Interviewer: How does a helical binder grip a site where greasy side chains sit among acidic ones and loop backbone offers hydrogen bonds? Our target is a GyrI-like small molecule binding domain-containing protein from Chloroflexota.

Target sequence: MNRSIEPTKLDLKTRLKHLYTNPLQEVVIVEVPTMQFLMLDGRGDPNTAQEYKDAIETLYTVAYTTKFLLKNEAALDYPVMPLEGLWWADGGREAPRENWQWTMMIMQPDCVTEVWFAEACRQAQRKKNPRALEKIRLGQFSEGTVAQIMHIGPFADEGPTLEKLDRFFVEHGYAFRGKHHEIYLNDLRRVASDKMRTIIRHPLDEEPFQNDDGWHRRRTVN

Starting minibinder: MSEKEKKKIDRFVFLFQGLIEQIQEAKKAYDNGNPEDFFIYFRIVLRLLEKIAEIIEEIKEEE

Designer: All structures and binding effects here are computed, not measured. Binder helix 1 sets Phe14 against the target's Leu69, Val115, Trp116 and Glu119, while Glu21 hydrogen-bonds to target Thr113 and the Val115 backbone. Helix 2 reaches target Thr8, Ala74 and Leu76.

Interviewer: Taking that as the incumbent, what does Gln22Val/Glu25Asn/Asp37Tyr/Ile40Gln do to the binder?

Designer: It ranks far lower, with no reliable pose. Asp37's salt bridge to target Arg15 and Ile40's packing on target Thr8 are possible casualties.

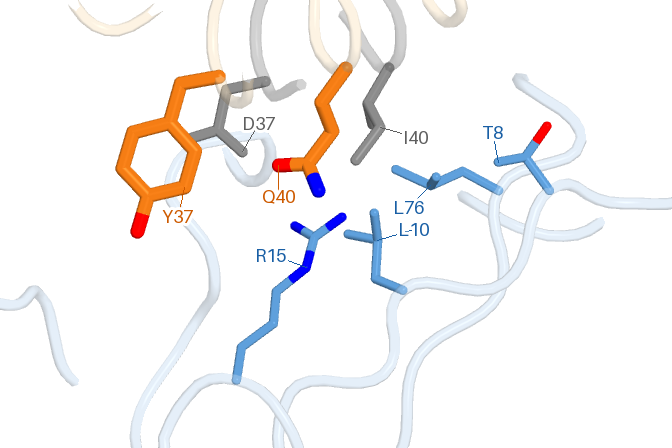
Ile40Gln and Asp37Tyr near target Thr8, Leu10, Arg15 and Leu76, with old side chains gray, new ones orange and target residues blue. Each close-up shows one of several predicted models, with close polar atoms joined by dashes; the text counts only contacts that most of the models share.

Interviewer: And Phe14Arg/Gln22Asp/Tyr41Trp/Glu54Asp?

Designer: It underperforms badly in silico, and its placement is uncertain. Arginine may be a poor replacement for Phe14's ring on a largely hydrophobic patch.

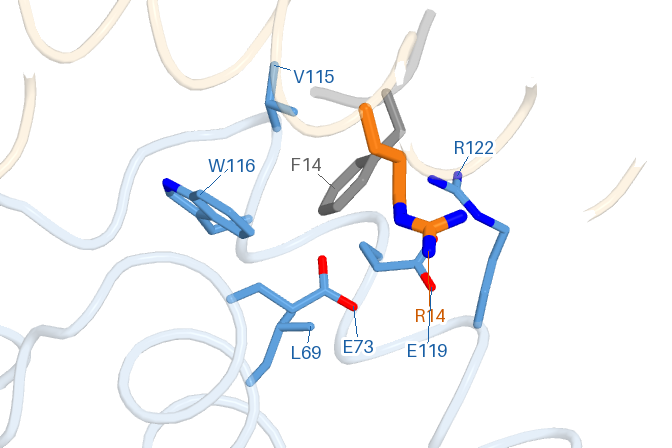
Phe14Arg with target Leu69, Val115, Trp116 and Glu119.

Interviewer: What about Leu15His/Glu21Arg/Asp37Glu/Arg47His?

Designer: The predicted effect is strongly negative, leaving no trustworthy complex. Reversing Glu21's charge could break its hydrogen bonds, and histidine might not reproduce Arg47's packing on target Ala74 and Ala75.

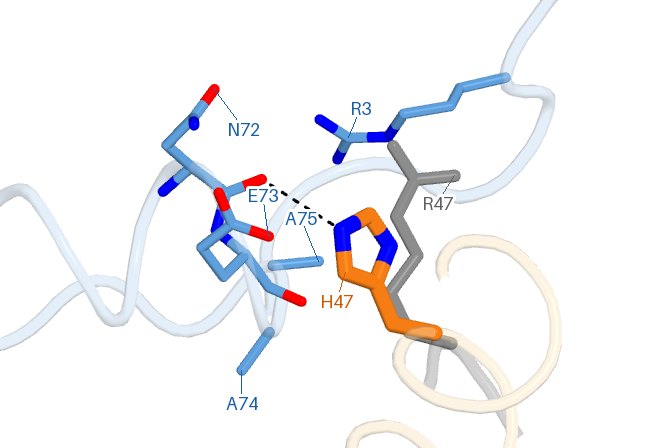
Arg47His with target Glu73, Ala74 and Ala75.

Interviewer: How does Glu21His/Gln22Ile/Arg43Tyr fare?

Designer: Far lower in rank, again without a dependable pose. It replaces both Glu21 and Arg43, which hydrogen-bonds to target Thr8 and the Glu6 backbone, so lost polar anchoring is plausible.

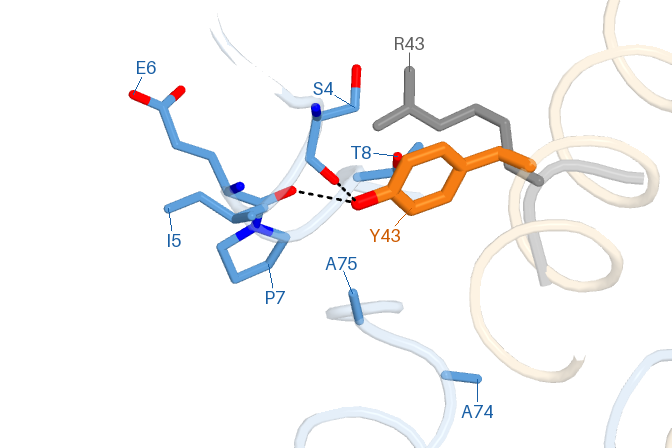
Arg43Tyr with target Ile5, Glu6 and Thr8.

Interviewer: Next is Glu21Asp/Glu36Arg/Leu46Met/Leu48Phe.

Designer: That is predicted to be very damaging, and the docking is unresolved. Aspartate may fall short of Glu21's partners, or phenylalanine may crowd target Trp116, where Leu48 rests.

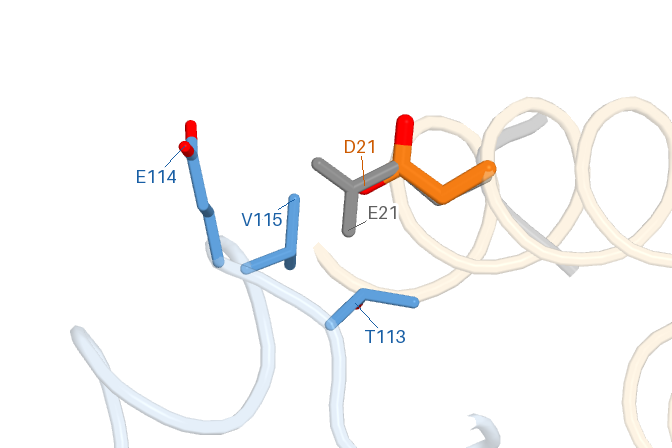
Glu21Asp with target Thr113, Glu114 and Val115.

Interviewer: What happens with Phe14Tyr/Gln22Tyr/Lys51Arg?

Designer: It is predicted to bind much more weakly. Tyr22 adds hydrogen bonds to target Trp116 and the Cys111 backbone. Tyr14 bonds to target Glu73 but leaves Leu69 and Val115, while Arg51 keeps the Glu73 salt bridge and loses the bond to the target's Asn72 backbone. New hydrogen bonds apparently cannot offset the losses.

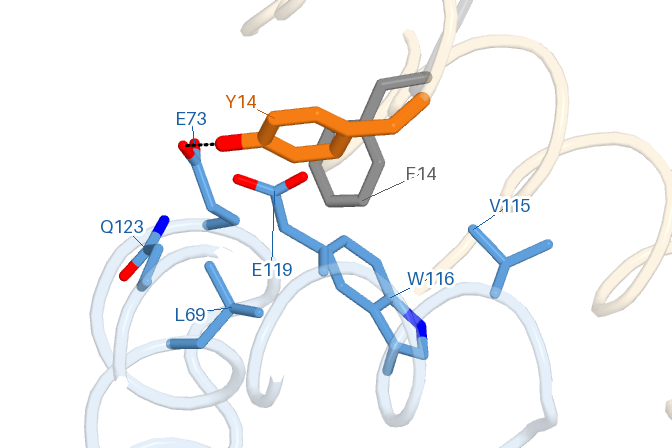
Phe14Tyr with target Leu69, Glu73, Val115 and Trp116.

Interviewer: And Glu21His/Leu49Ile/Glu50Ala?

Designer: It ranks far lower. His21 still lies against target Thr113 and Val115 but without the hydrogen bonds. Positions 49 and 50 have little or no target contact, making those missing bonds the likeliest cause.

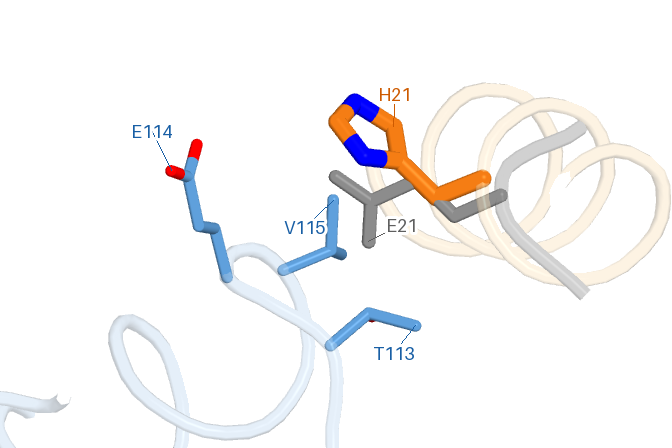
Glu21His with target Thr113 and Val115.

Interviewer: What does Phe14Asn/Glu21Ser/Glu54His give?

Designer: A negative predicted effect. Small, polar Asn14 gives up the ring's packing, and Ser21 keeps the bond to target Thr113 but not to the Val115 backbone. Either could matter; position 54 stays clear of the target.

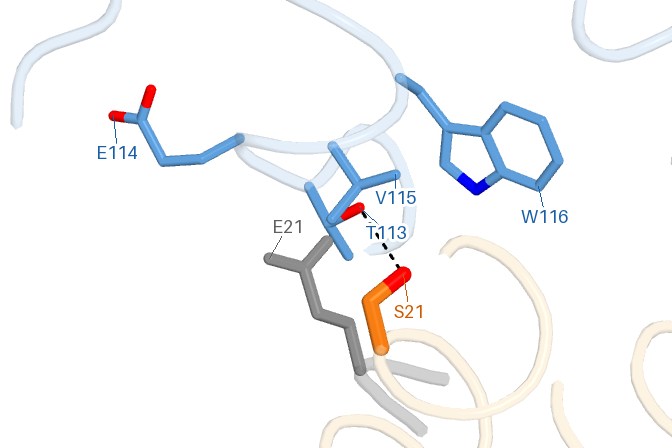
Glu21Ser with target Thr113, Val115 and Trp116.

Interviewer: How about Phe14His/Leu15Met/Glu25Ala/Leu46Tyr?

Designer: It underperforms heavily in silico. His14 retains only target Val115, and binder Arg11 loses its salt bridge to target Glu73. Ala25 removes an acid near target Asp110, but any relief seems outweighed.

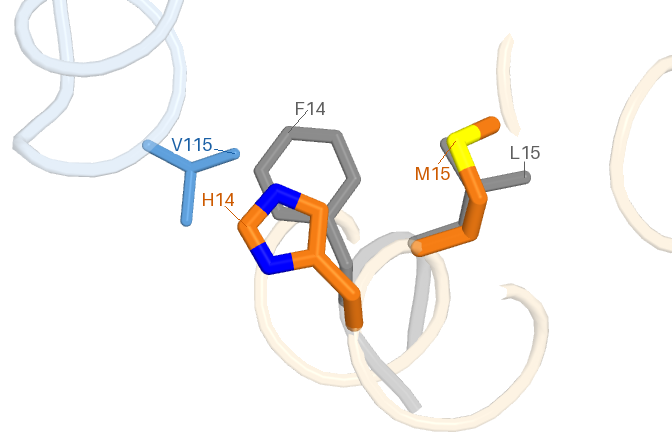
Phe14His and Leu15Met with target Val115, the old binder laid onto the new pose.

Interviewer: Then Leu46Ile/Arg47Asn/Glu54Arg?

Designer: It is predicted to be tolerated, ranking about level, so the incumbent stays. Asn47 trades packing on target Ala74 and Ala75 for a hydrogen bond to the Ala74 backbone, perhaps an even exchange. The other two positions make no lasting contact.

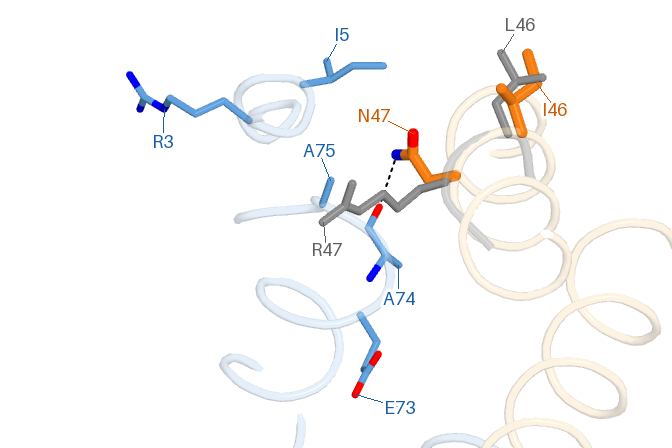
Arg47Asn and Leu46Ile with target Ile5, Ala74 and Ala75.

Interviewer: What of Glu25Tyr/Leu46Ile/Glu50Tyr?

Designer: The predicted effect is sharply negative. Tyr25 lies against target Asp110 and Thr113, while binder Gln22 and Ile44 both lose target Cys111. The bulky ring may disturb the fit along that loop.

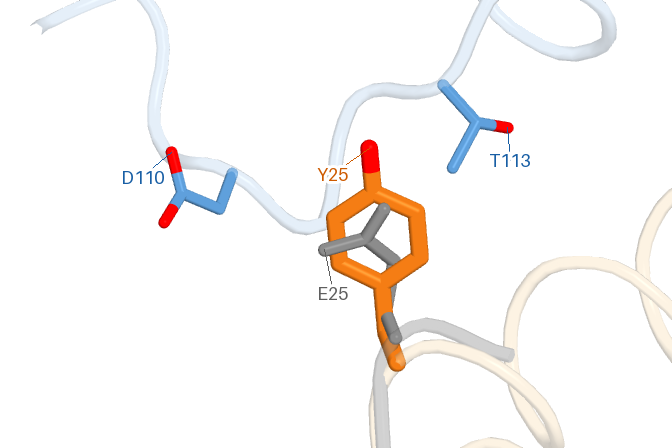
Glu25Tyr with target Asp110 and Thr113.

Interviewer: And Gly18Ala/Gln22Tyr/Ile44Leu/Leu48Val?

Designer: It outperforms the incumbent in silico and replaces it. Ala18's methyl reaches target Trp116. Tyr22, touching target Cys111 as glutamine does, also contacts Trp116 and hydrogen-bonds to it and the Cys111 backbone. Val48 adds target Ala74 to its Trp116 contact, while Leu44 keeps only target Leu76. Closer packing around the tryptophan may outweigh losing Asp37's salt bridge. No single substitution can take the credit, and Tyr22 also appears in a much lower-ranked design.

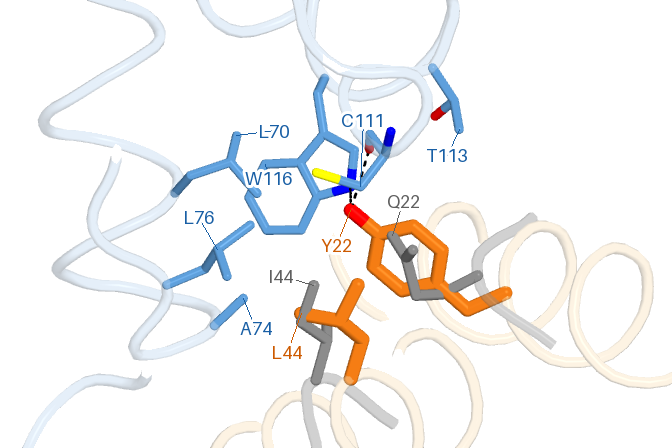
Gln22Tyr and Ile44Leu with target Leu76, Cys111 and Trp116.

Interviewer: On that background, what does Phe14Tyr/Leu15Ser/Leu44Met/Lys51Arg do?

Designer: It ranks far lower and yields no credible pose. Binder Leu15 and Lys51 both lean on target Glu73 in the incumbent, so changing them alongside Phe14 may unsettle that region.

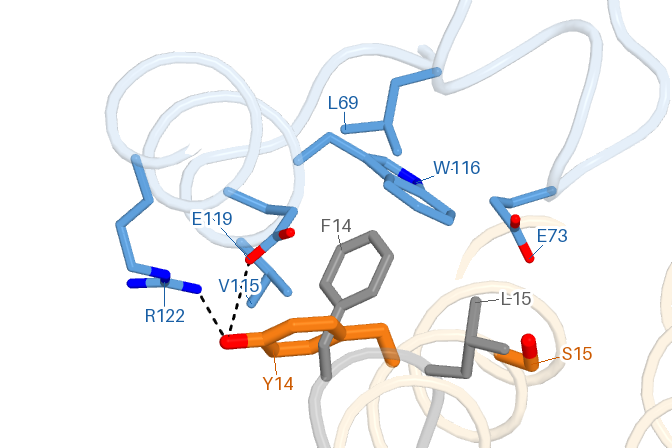
Phe14Tyr and Leu15Ser with target Leu69, Glu73 and Trp116.

Interviewer: And Phe14Tyr/Leu15Ile/Arg43Glu?

Designer: It is predicted to bind more weakly. Ile15 keeps target Glu73, and Tyr14 again bonds to that residue while losing target Val115. Glu43 drops arginine's contact with target Thr8, and binder Val48 leaves target Trp116. Thinner packing may explain it.

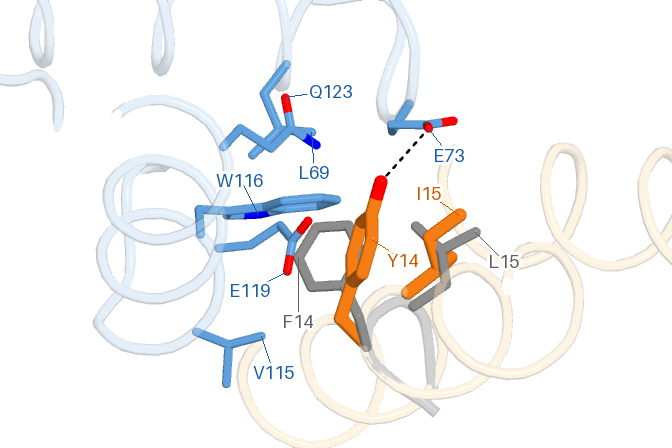
Phe14Tyr and Leu15Ile with target Leu69, Glu73, Val115 and Trp116.

Interviewer: What comes of Ile40Leu/Arg47Asn/Glu50Arg?

Designer: It is predicted to bind more tightly and becomes the incumbent. Asn47 bonds to the target's Ala74 backbone and keeps packing on Ala74 and Ala75, but surrenders the incumbent arginine's contacts with target Ile5, Glu6 and Thr8. Arg50 meets target Ile5 just as glutamate does, and Leu40 only grazes the target. These contacts do not clearly explain the gain.

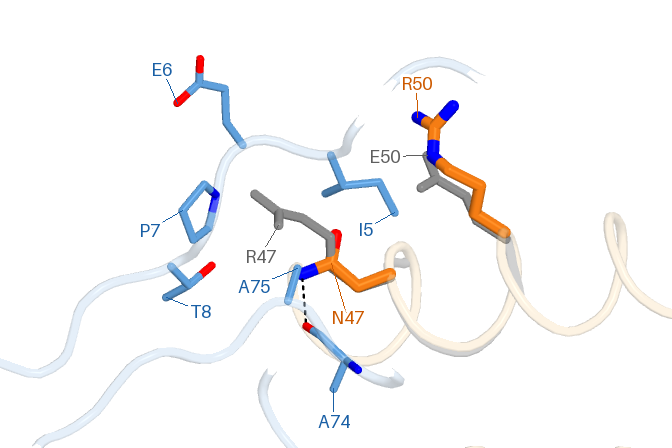
Arg47Asn and Glu50Arg with target Ile5, Thr8, Ala74 and Ala75.

Interviewer: How does Phe14Leu/Leu15Pro/Leu44Ile/Glu54Ile do?

Designer: It is predicted to be severely damaging. Leu14 misses target Leu69 and Val115, Pro15 leaves target Glu73, and Ile44 merely brushes target Leu76, although Ile54 gains target Arg3. Proline may also distort helix 1, where Arg11 loses its salt bridge.

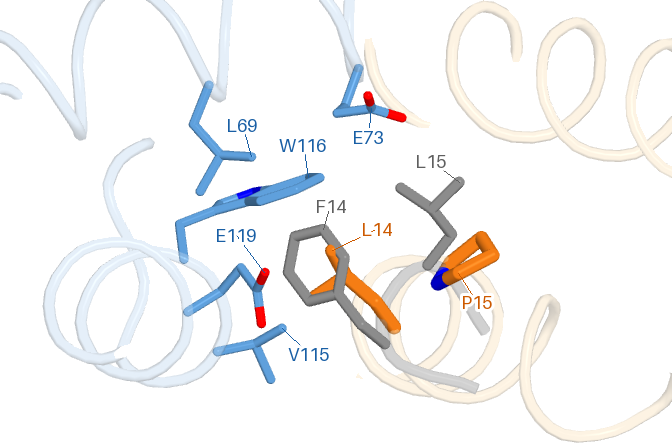
Phe14Leu and Leu15Pro with target Leu69, Glu73, Val115 and Trp116.

Interviewer: Which design ranks highest overall?

Designer: The one carrying Gly18Ala/Gln22Tyr/Ile44Leu/Leu48Val plus Ile40Leu/Arg47Asn/Glu50Arg. It ranks above the start, with a confidently predicted interface.

Final sequence: MSEKEKKKIDRFVFLFQALIEYIQEAKKAYDNGNPEDFFLYFRLVLNVLRKIAEIIEEIKEEE

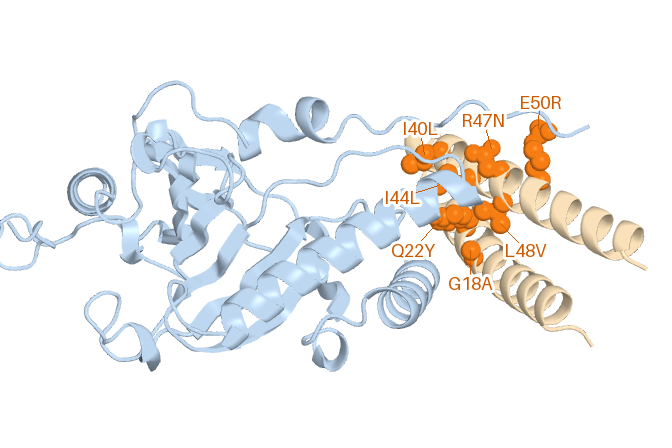
The whole final complex, target pale blue and binder pale orange, with side chains that differ from the start as orange spheres.

Interviewer: What does this target want from a binder?

Designer: The predictions favor hydrophobic cover around target Val115 and Trp116: phenylalanine at binder position 14, compact alanine and valine at 18 and 48, and a tyrosine at 22 that both packs and hydrogen-bonds. They favor glutamate at 21 to bond with target Thr113 and the Val115 backbone, and Arg11, Leu15 and Lys51 around target Glu73. Along helix 2, leucine at 44 suits target Leu76, and asparagine at 47 suits the Ala74 backbone.

They argue against replacing Phe14 or Glu21, since every round that does so ranks lower, though always with other substitutions present. Proline within helix 1 and a bulky ring at 25 also look risky.